Target, a thioredoxin family protein from a Bacteroidota bacterium: MKKGIIILLWIVLMPANSCRTGDPNDAGIFVADADYIQIVLFHLEQRCESCNAVENETLWLLEEEYSEEVLSGELRFIPLNFQTESGKKAARLLRASGQTLFVVKGDSIEDLTSPAFMYASTHPDYYQEALRTVLDKYLE

Starting nanobody binder, numbered sequentially along the chain: QVQLVESGGGLVRTGGSLRLSCAASGSISSRDIFKWYRQAPGLQREWIATILSDGSTNYASSVEGRFTGSRENEETVYLYLNNLEPEDTAVYYCEVYKPFTPQYYWGQGTQVTVSS

Predicted complex (target, then binder):
């Protein structure tokens, strides 16, 4: 494995803590017109229990039942802090108005906010079935 | 932690070719996914290629047939840009994605400029 090569001029000017300013290393992004499925969780900087539950149940489902699709690049989970620049941009594109869960493929957007935030903590199988249904549809 | 360095960009005439390189260092595993993106001034970053650990590749329709990705080893991928057009002018970025954490790592990009 190659040792680190430090190339970034403005990283040299900033401490590691401040490399978040315009630094692509710190954020996932939502990409319009991607040919892969994007599961986008919009959350606040200070996450609530339900946001953590949605994330945890999503990751569990993906690793247990969709690991091949994730590893092939057909499917990606993207938790986004909607208080950041990239989160605000994605929220405008998807017309998100708060904590939400979307599944996106091409022009298709499925809003799973209700089953995600209502059930991930209390009835995770209900959330996972809603998510599975959409993912199986988009993977056909 | 992962650090990425893109290189190989430059100024080229319409119809020309370039080879971009992305070198990763740090904690790379066989499950990590490399992707190439580009961003023209004032536009959103656009996905252009995915390169998997087994060397298999996928491309955006806008570049399929003209661009070819390849994987030298677990830490190094290439993107061959052929038949370049002025519309291909952009900063080209390499990304490593760790899917089950998830984590994203980006390089600083390499500028490709295609003149008419």

All structures and binding changes here are computed predictions, not laboratory measurements.

## Mutant 1: Pro99Ile

Q: Would the binder be predicted to bind better or worse after Pro99Ile?

A: Worse, apparently. In the starting design, the running best for now, CDR3 residue Pro99 rests against target Val70. With isoleucine, no reliable binding pose emerges. Both are nonpolar, but proline also restrains the backbone, which may help shape this loop.

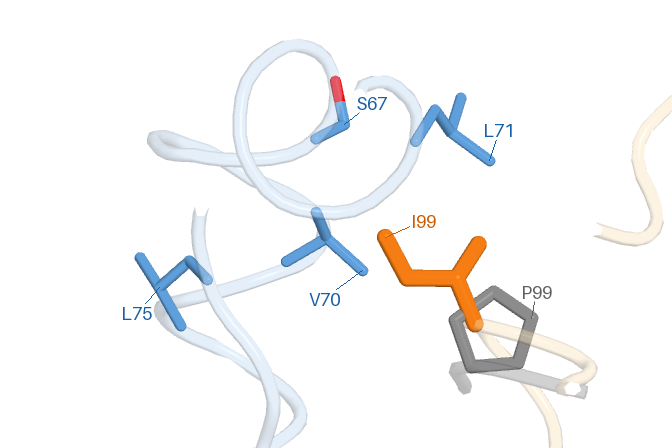
Pro99Ile overlaid on the earlier pose near target Ser67, Val70, Leu71 and Leu75, with the old side chain gray, the new one orange and target residues blue. These views use one predicted model apiece and draw its polar contacts as dashes; only those that persist from model to model count as bonds in the text.

## Mutant 2: Gln103Arg

Q: Does Gln103Arg impair predicted binding to the target?

A: No; modelled binding stays about the same. Neither glutamine nor arginine at this CDR3 position keeps a steady contact with the target, so the added charge probably has little to act on. The mutation is not kept.

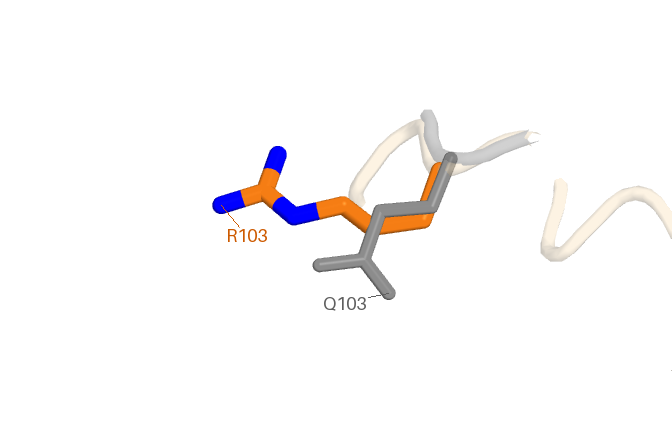
Gln103Arg, with no target residue close enough to draw.

## Mutant 3: Pro102Tyr

Q: What does Pro102Tyr do to predicted affinity for the target?

A: It lowers it. Pro102 in CDR3 nestles against target Leu59 and Pro79, whereas the tyrosine mutant cannot be placed with confidence. A compact, rigid ring may suit this nonpolar patch better than a large aromatic one.

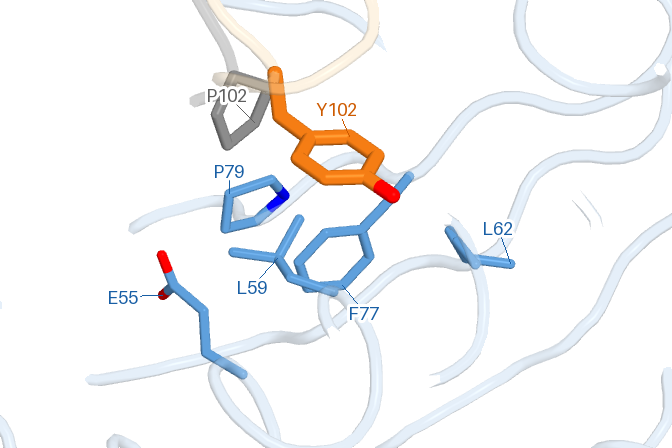
Pro102Tyr overlaid on the earlier pose, near target Leu59, Phe77 and Pro79.

## Mutant 4: Glu95Leu

Q: Is this binder improved by Glu95Leu?

A: It appears not; predicted binding worsens. Glu95, at the base of CDR3, forms a salt bridge with target Arg76, and the mutant has no dependable pose. Leucine cannot balance the arginine's charge, which may matter all the more because binder Lys35, also positive, lies close to it.

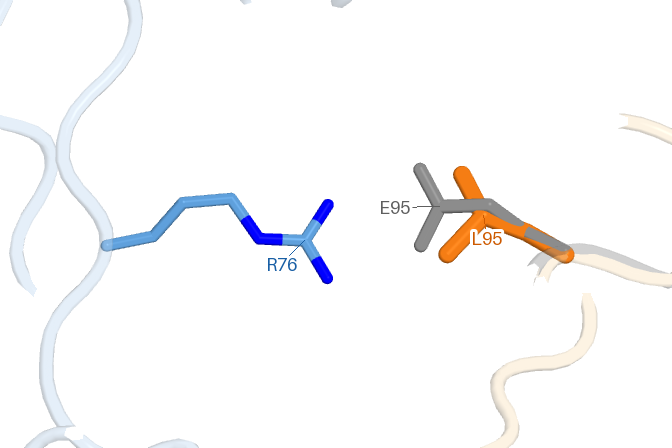
Glu95Leu overlaid on the earlier pose, beside target Arg76.

## Mutant 5: Pro102Ile

Q: If you tried Pro102Ile, what outcome for binding would you anticipate?

A: A predicted decline. Isoleucine is nonpolar, as proline's neighbors Leu59 and Pro79 on the target would seem to require, yet the pose becomes uncertain. Since tyrosine also fares worse here, proline's shape or backbone restraint probably counts for more than hydrophobicity alone.

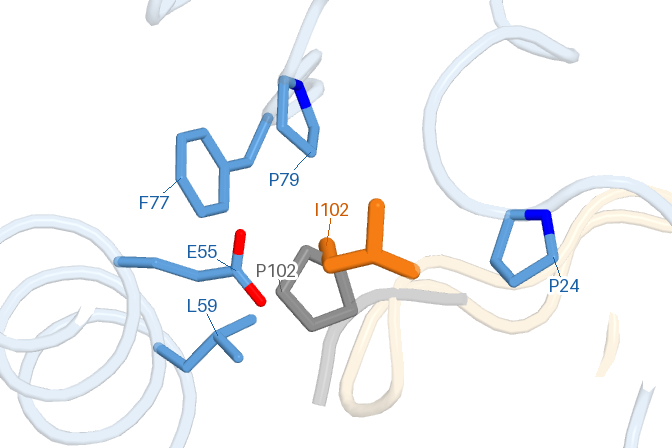
Pro102Ile near target Glu55, Leu59, Phe77 and Pro79.

## Mutant 6: Tyr105Asp

Q: Would the binder be expected to bind better or worse after Tyr105Asp?

A: Worse, it seems. Tyr105 in CDR3 has no stable contact with the target, yet aspartate leaves the complex without a convincing pose. Contacts do not explain this; the aromatic ring might support the loop itself.

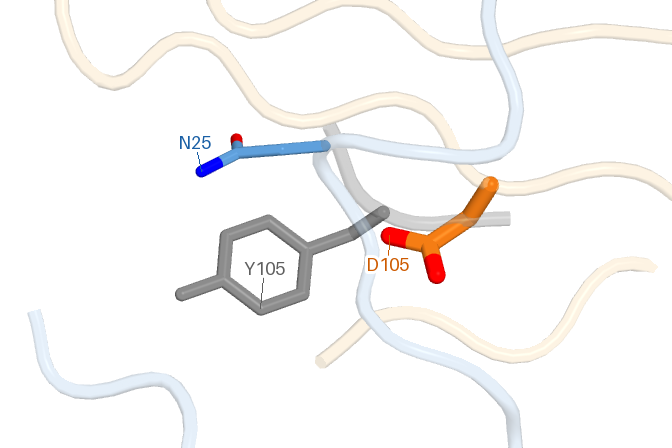
Tyr105Asp near target Asn25.

## Mutant 7: Ile28Ser

Q: Does Ile28Ser impair modelled binding?

A: Yes, binding is predicted to suffer. Ile28 in CDR1 does not consistently touch the target, but the serine mutant yields no trustworthy pose. No lost contact accounts for that, though a small polar residue could deprive CDR1 of internal packing.

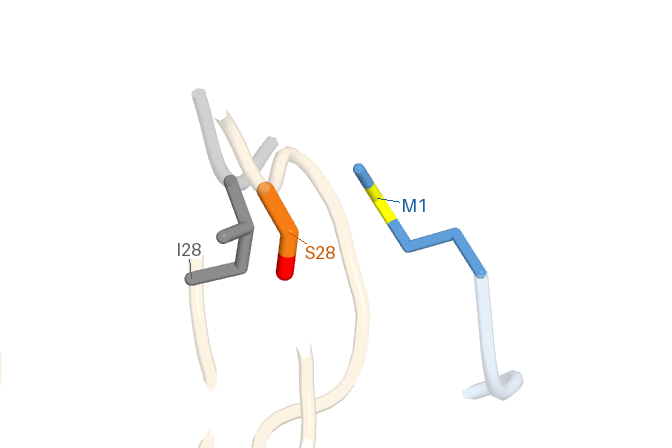
Ile28Ser overlaid on the earlier pose, near target Met1.

## Mutant 8: Tyr104Ser

Q: What does Tyr104Ser do to predicted affinity?

A: It raises it greatly, and this mutant becomes the running best. Tyr104 in CDR3 lies against target Ala27, Gly28 and Arg76 and hydrogen-bonds to the backbone of target Phe77. Serine only grazes target Asp26, Ala27, Gly28 and Arg76.

The pose shifts: binder Lys35 gains a hydrogen bond to the backbone of target Gly73, while binder Arg45 leaves target Ile29. Despite its contacts, the bulky ring may have been preventing a better overall fit.

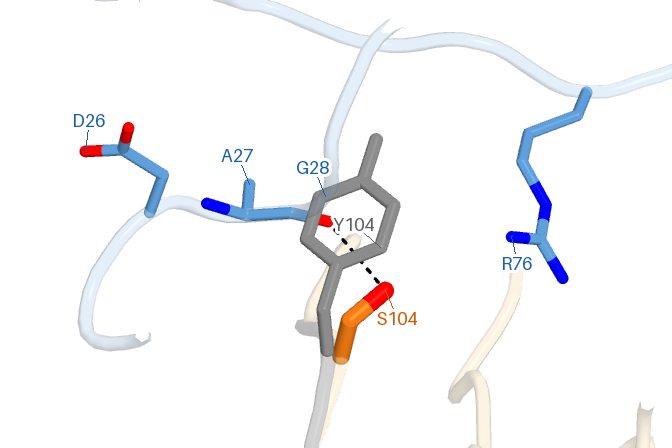
Tyr104Ser near target Asp26, Ala27, Gly28 and Arg76, with the earlier binder overlaid on the new pose.

## Mutant 9: Leu52Thr

Q: Is the running best improved by Leu52Thr?

A: It appears so; predicted binding strengthens, and Thr52 joins Ser104 in the running best. Both leucine and threonine at this CDR2 position sit against target Ser72, so no new contact explains the gain. A smaller, more polar side chain may simply be a better neighbor for serine.

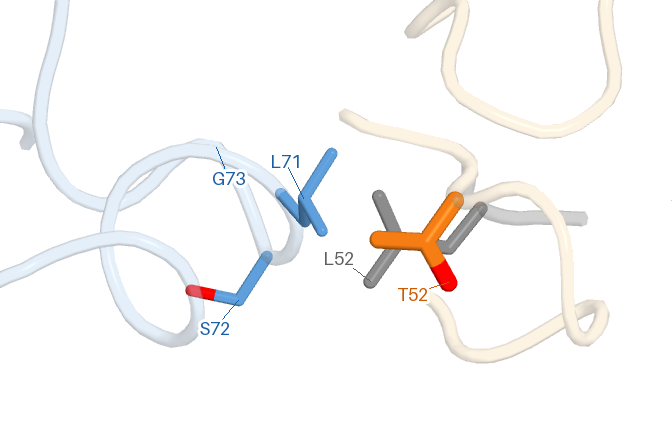
Leu52Thr near target Leu71, Ser72 and Gly73.

## Mutant 10: Arg31Phe

Q: If you tried Arg31Phe, what would you expect for binding?

A: A modelled decline. Arg31 in CDR1 both leans on target Leu71 and forms a salt bridge with target Glu63. Phenylalanine keeps the leucine contact but cannot pair with the glutamate, suggesting that the charge is worth more here than an aromatic surface.

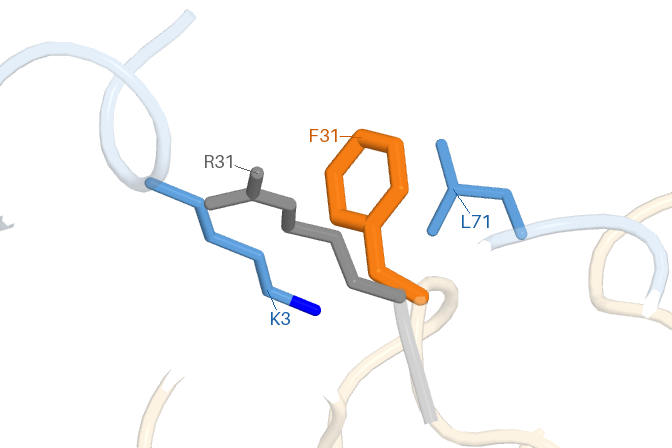
Arg31Phe near target Lys3 and Leu71, with the earlier binder overlaid on the new pose.

## Mutant 11: Thr50Ile

Q: Would the binder be predicted to bind better or worse after Thr50Ile?

A: Much worse. Either residue at this CDR2 position only brushes target Ser72 and Gly73, and the changes appear nearby. Binder Lys35 loses its packing against target Tyr36 and its hydrogen bond to the Gly73 backbone. Binder Tyr37 trades target Val31 for Ile29, and binder Trp47 picks up Val31. The larger side chain may unsettle this part of the interface.

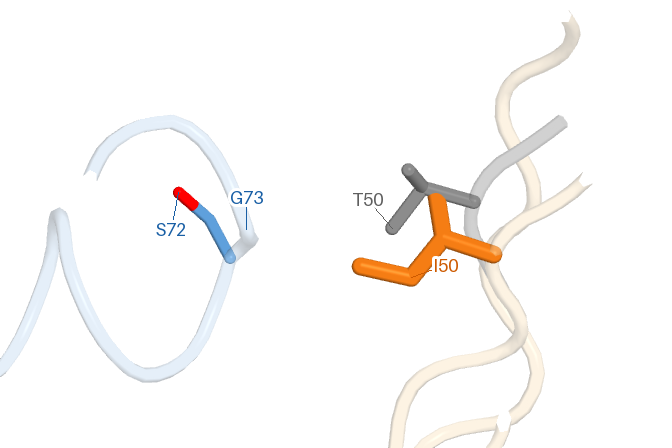
Thr50Ile beside target Ser72 and Gly73.

## Mutant 12: Ser104Asn

Q: Does Ser104Asn impair predicted binding?

A: Yes, severely. Where serine makes only glancing contact, asparagine hydrogen-bonds to the backbone of target Gly28, and binder Lys35 gains a salt bridge with target Asp35. However, binder Arg31 loses its salt bridge with target Glu63, binder Trp47 leaves target Tyr36, and binder Pro99 leaves target Val70. As with tyrosine, a larger residue at 104 seems to gain local contacts at the expense of the wider fit.

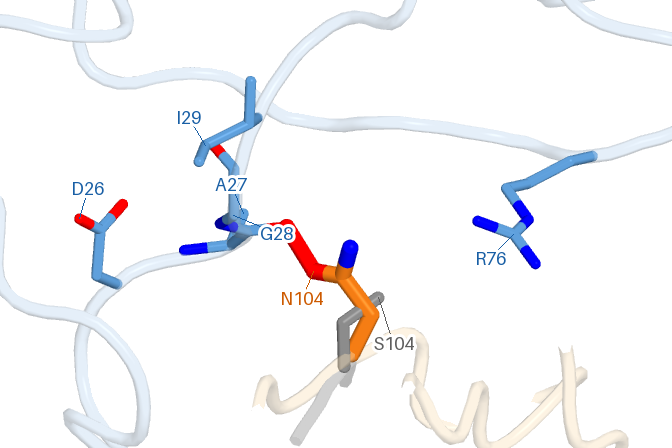
Ser104Asn near target Asp26, Ala27, Gly28, Ile29 and Arg76.

## Mutant 13: Glu95Thr

Q: What does Glu95Thr do to computed affinity?

A: It lowers it sharply. Threonine is short and uncharged, so it cannot reproduce glutamate's salt bridge with target Arg76, and no credible pose is found. Nonpolar leucine and polar threonine both do worse here, which points to the negative charge as the likely requirement.

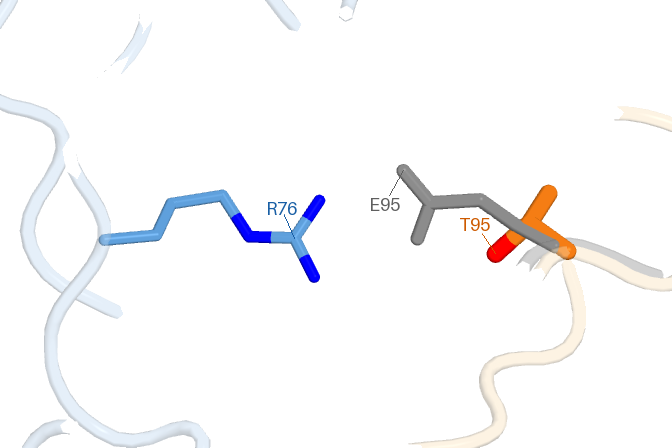
Glu95Thr overlaid on the earlier pose, beside target Arg76.

## Mutant 14: Tyr105Phe

Q: Is the running best improved by Tyr105Phe?

A: It appears not; predicted binding hardly changes, and Tyr105 stays. Phenylalanine touches target Gly22, whereas tyrosine has no lasting partner, but this brings no evident benefit. Together with the earlier aspartate mutant, this suggests that the ring is useful and the hydroxyl dispensable.

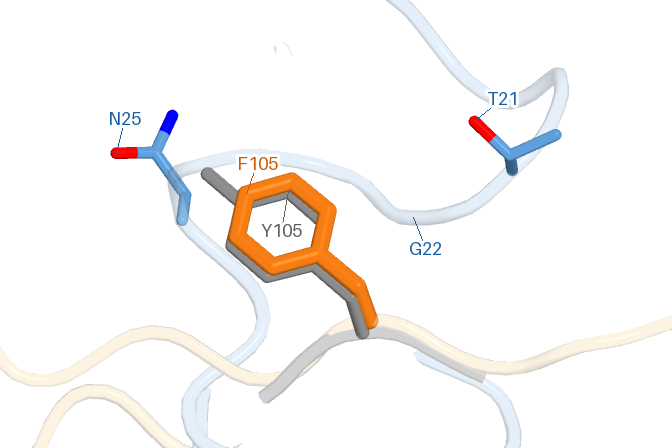
Tyr105Phe near target Thr21, Gly22 and Asn25.

## Mutant 15: Phe100Pro

Q: If you tried Phe100Pro, what outcome would you anticipate?

A: A steep drop in predicted binding. Phe100 in CDR3 spreads across the target's helical residues Leu62, Glu63, Ser67 and Val70; with proline, the binder has no well-defined placement. Proline offers much less packing surface and, directly after Pro99, may also distort the loop.

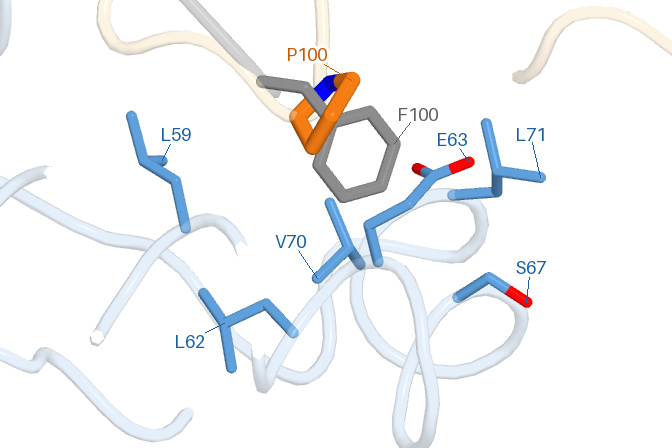
Phe100Pro near target Leu62, Glu63, Ser67 and Val70.

## Mutant 16: Tyr97Glu

Q: Would the binder be expected to bind better or worse after Tyr97Glu?

A: Far worse, apparently. Tyr97 in CDR3 lies along target Arg76 and hydrogen-bonds to the backbone of target Phe77. Glutamate could in principle pair with the arginine, but no reliable pose results. Binder Glu95 already supplies that charge, so tyrosine's flat ring and hydrogen bonding are probably more valuable.

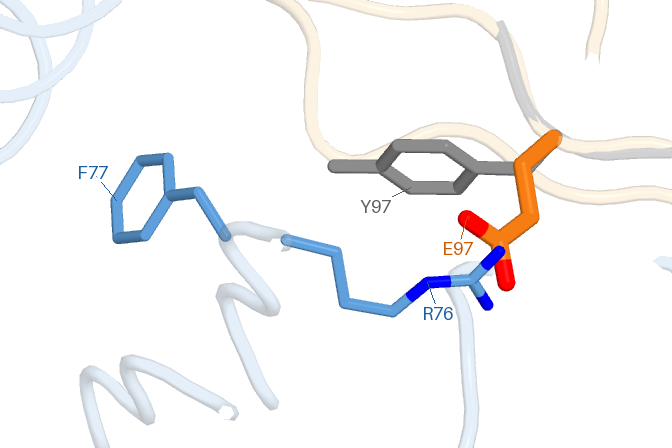
Tyr97Glu overlaid on the earlier pose, near target Arg76 and Phe77.

## Mutant 17: Pro99Trp

Q: Does Pro99Trp impair modelled binding?

A: Yes, it is predicted to weaken greatly. Tryptophan keeps proline's contact with target Val70 and also reaches target Leu59, Leu62 and Glu63. Meanwhile, binder Phe100 loses its hold on target Leu62, Ser67 and Val70, so the large ring appears to displace its neighbor. The isoleucine result likewise suggests that a compact proline suits this spot.

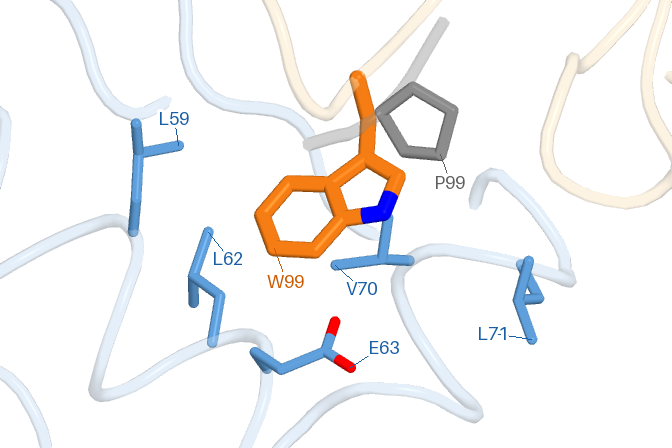
Pro99Trp near target Leu59, Leu62, Glu63 and Val70.

## Mutant 18: Thr50Asn

Q: What does Thr50Asn do to predicted affinity?

A: It lowers it. Threonine skims target Ser72 and Gly73, and asparagine only Gly73. Binder Ser104 gains a hydrogen bond to target Arg76, but binder Tyr37 loses its hydrogen bond to target Tyr36. As with isoleucine, binder Lys35 loses its contacts with target Tyr36 and Gly73. Threonine's particular size and shape may keep these neighbors in position.

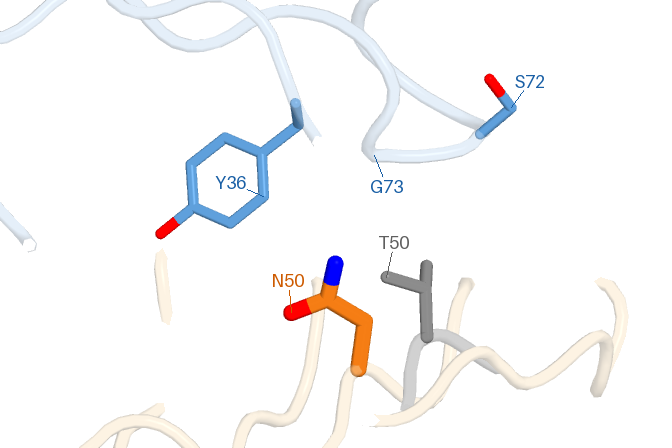
Thr50Asn near target Tyr36, Ser72 and Gly73.

## What this target wants

The overall best design carries Tyr104Ser and Leu52Thr. It is predicted to bind far better than the starting design, and its modelled interface is moderately confident.

Final binder: QVQLVESGGGLVRTGGSLRLSCAASGSISSRDIFKWYRQAPGLQREWIATITSDGSTNYASSVEGRFTGSRENEETVYLYLNNLEPEDTAVYYCEVYKPFTPQSYWGQGTQVTVSS

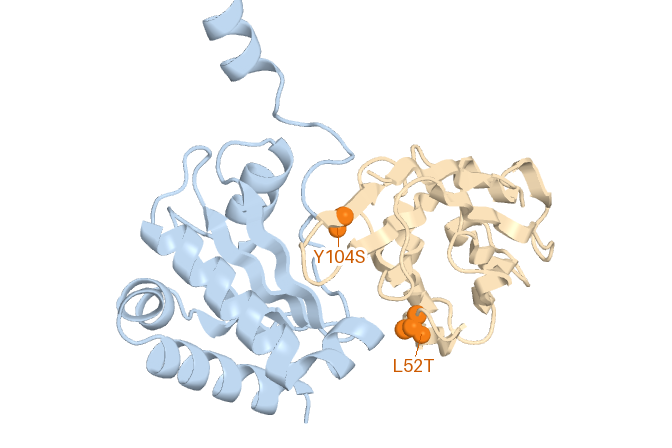
The final complex, with the target pale blue, the binder pale orange and the side chains that differ from the start as orange spheres.

The predictions favor an acidic residue at binder position 95 and tyrosine at 97, both engaging target Arg76. Along the target's helical surface, they favor aromatic Phe100 flanked by compact Pro99 and Pro102, with positively charged Arg31 opposite target Glu63.

They also favor a small serine at binder position 104 and threonines at 50 and 52, near target Ser72 and Gly73. Binder Lys35, Tyr37 and Trp47 complete the interface around target Tyr36, although none was mutated directly. Binder Ile28 and an aromatic ring at 105 seem worth keeping despite little direct contact, while position 103 tolerates arginine.

The predictions argue against removing either salt bridge, replacing the CDR3 prolines, or adding bulk at binder positions 50 and 104. On this target, an extra local contact can come with weaker predicted binding when the surrounding fit is disturbed.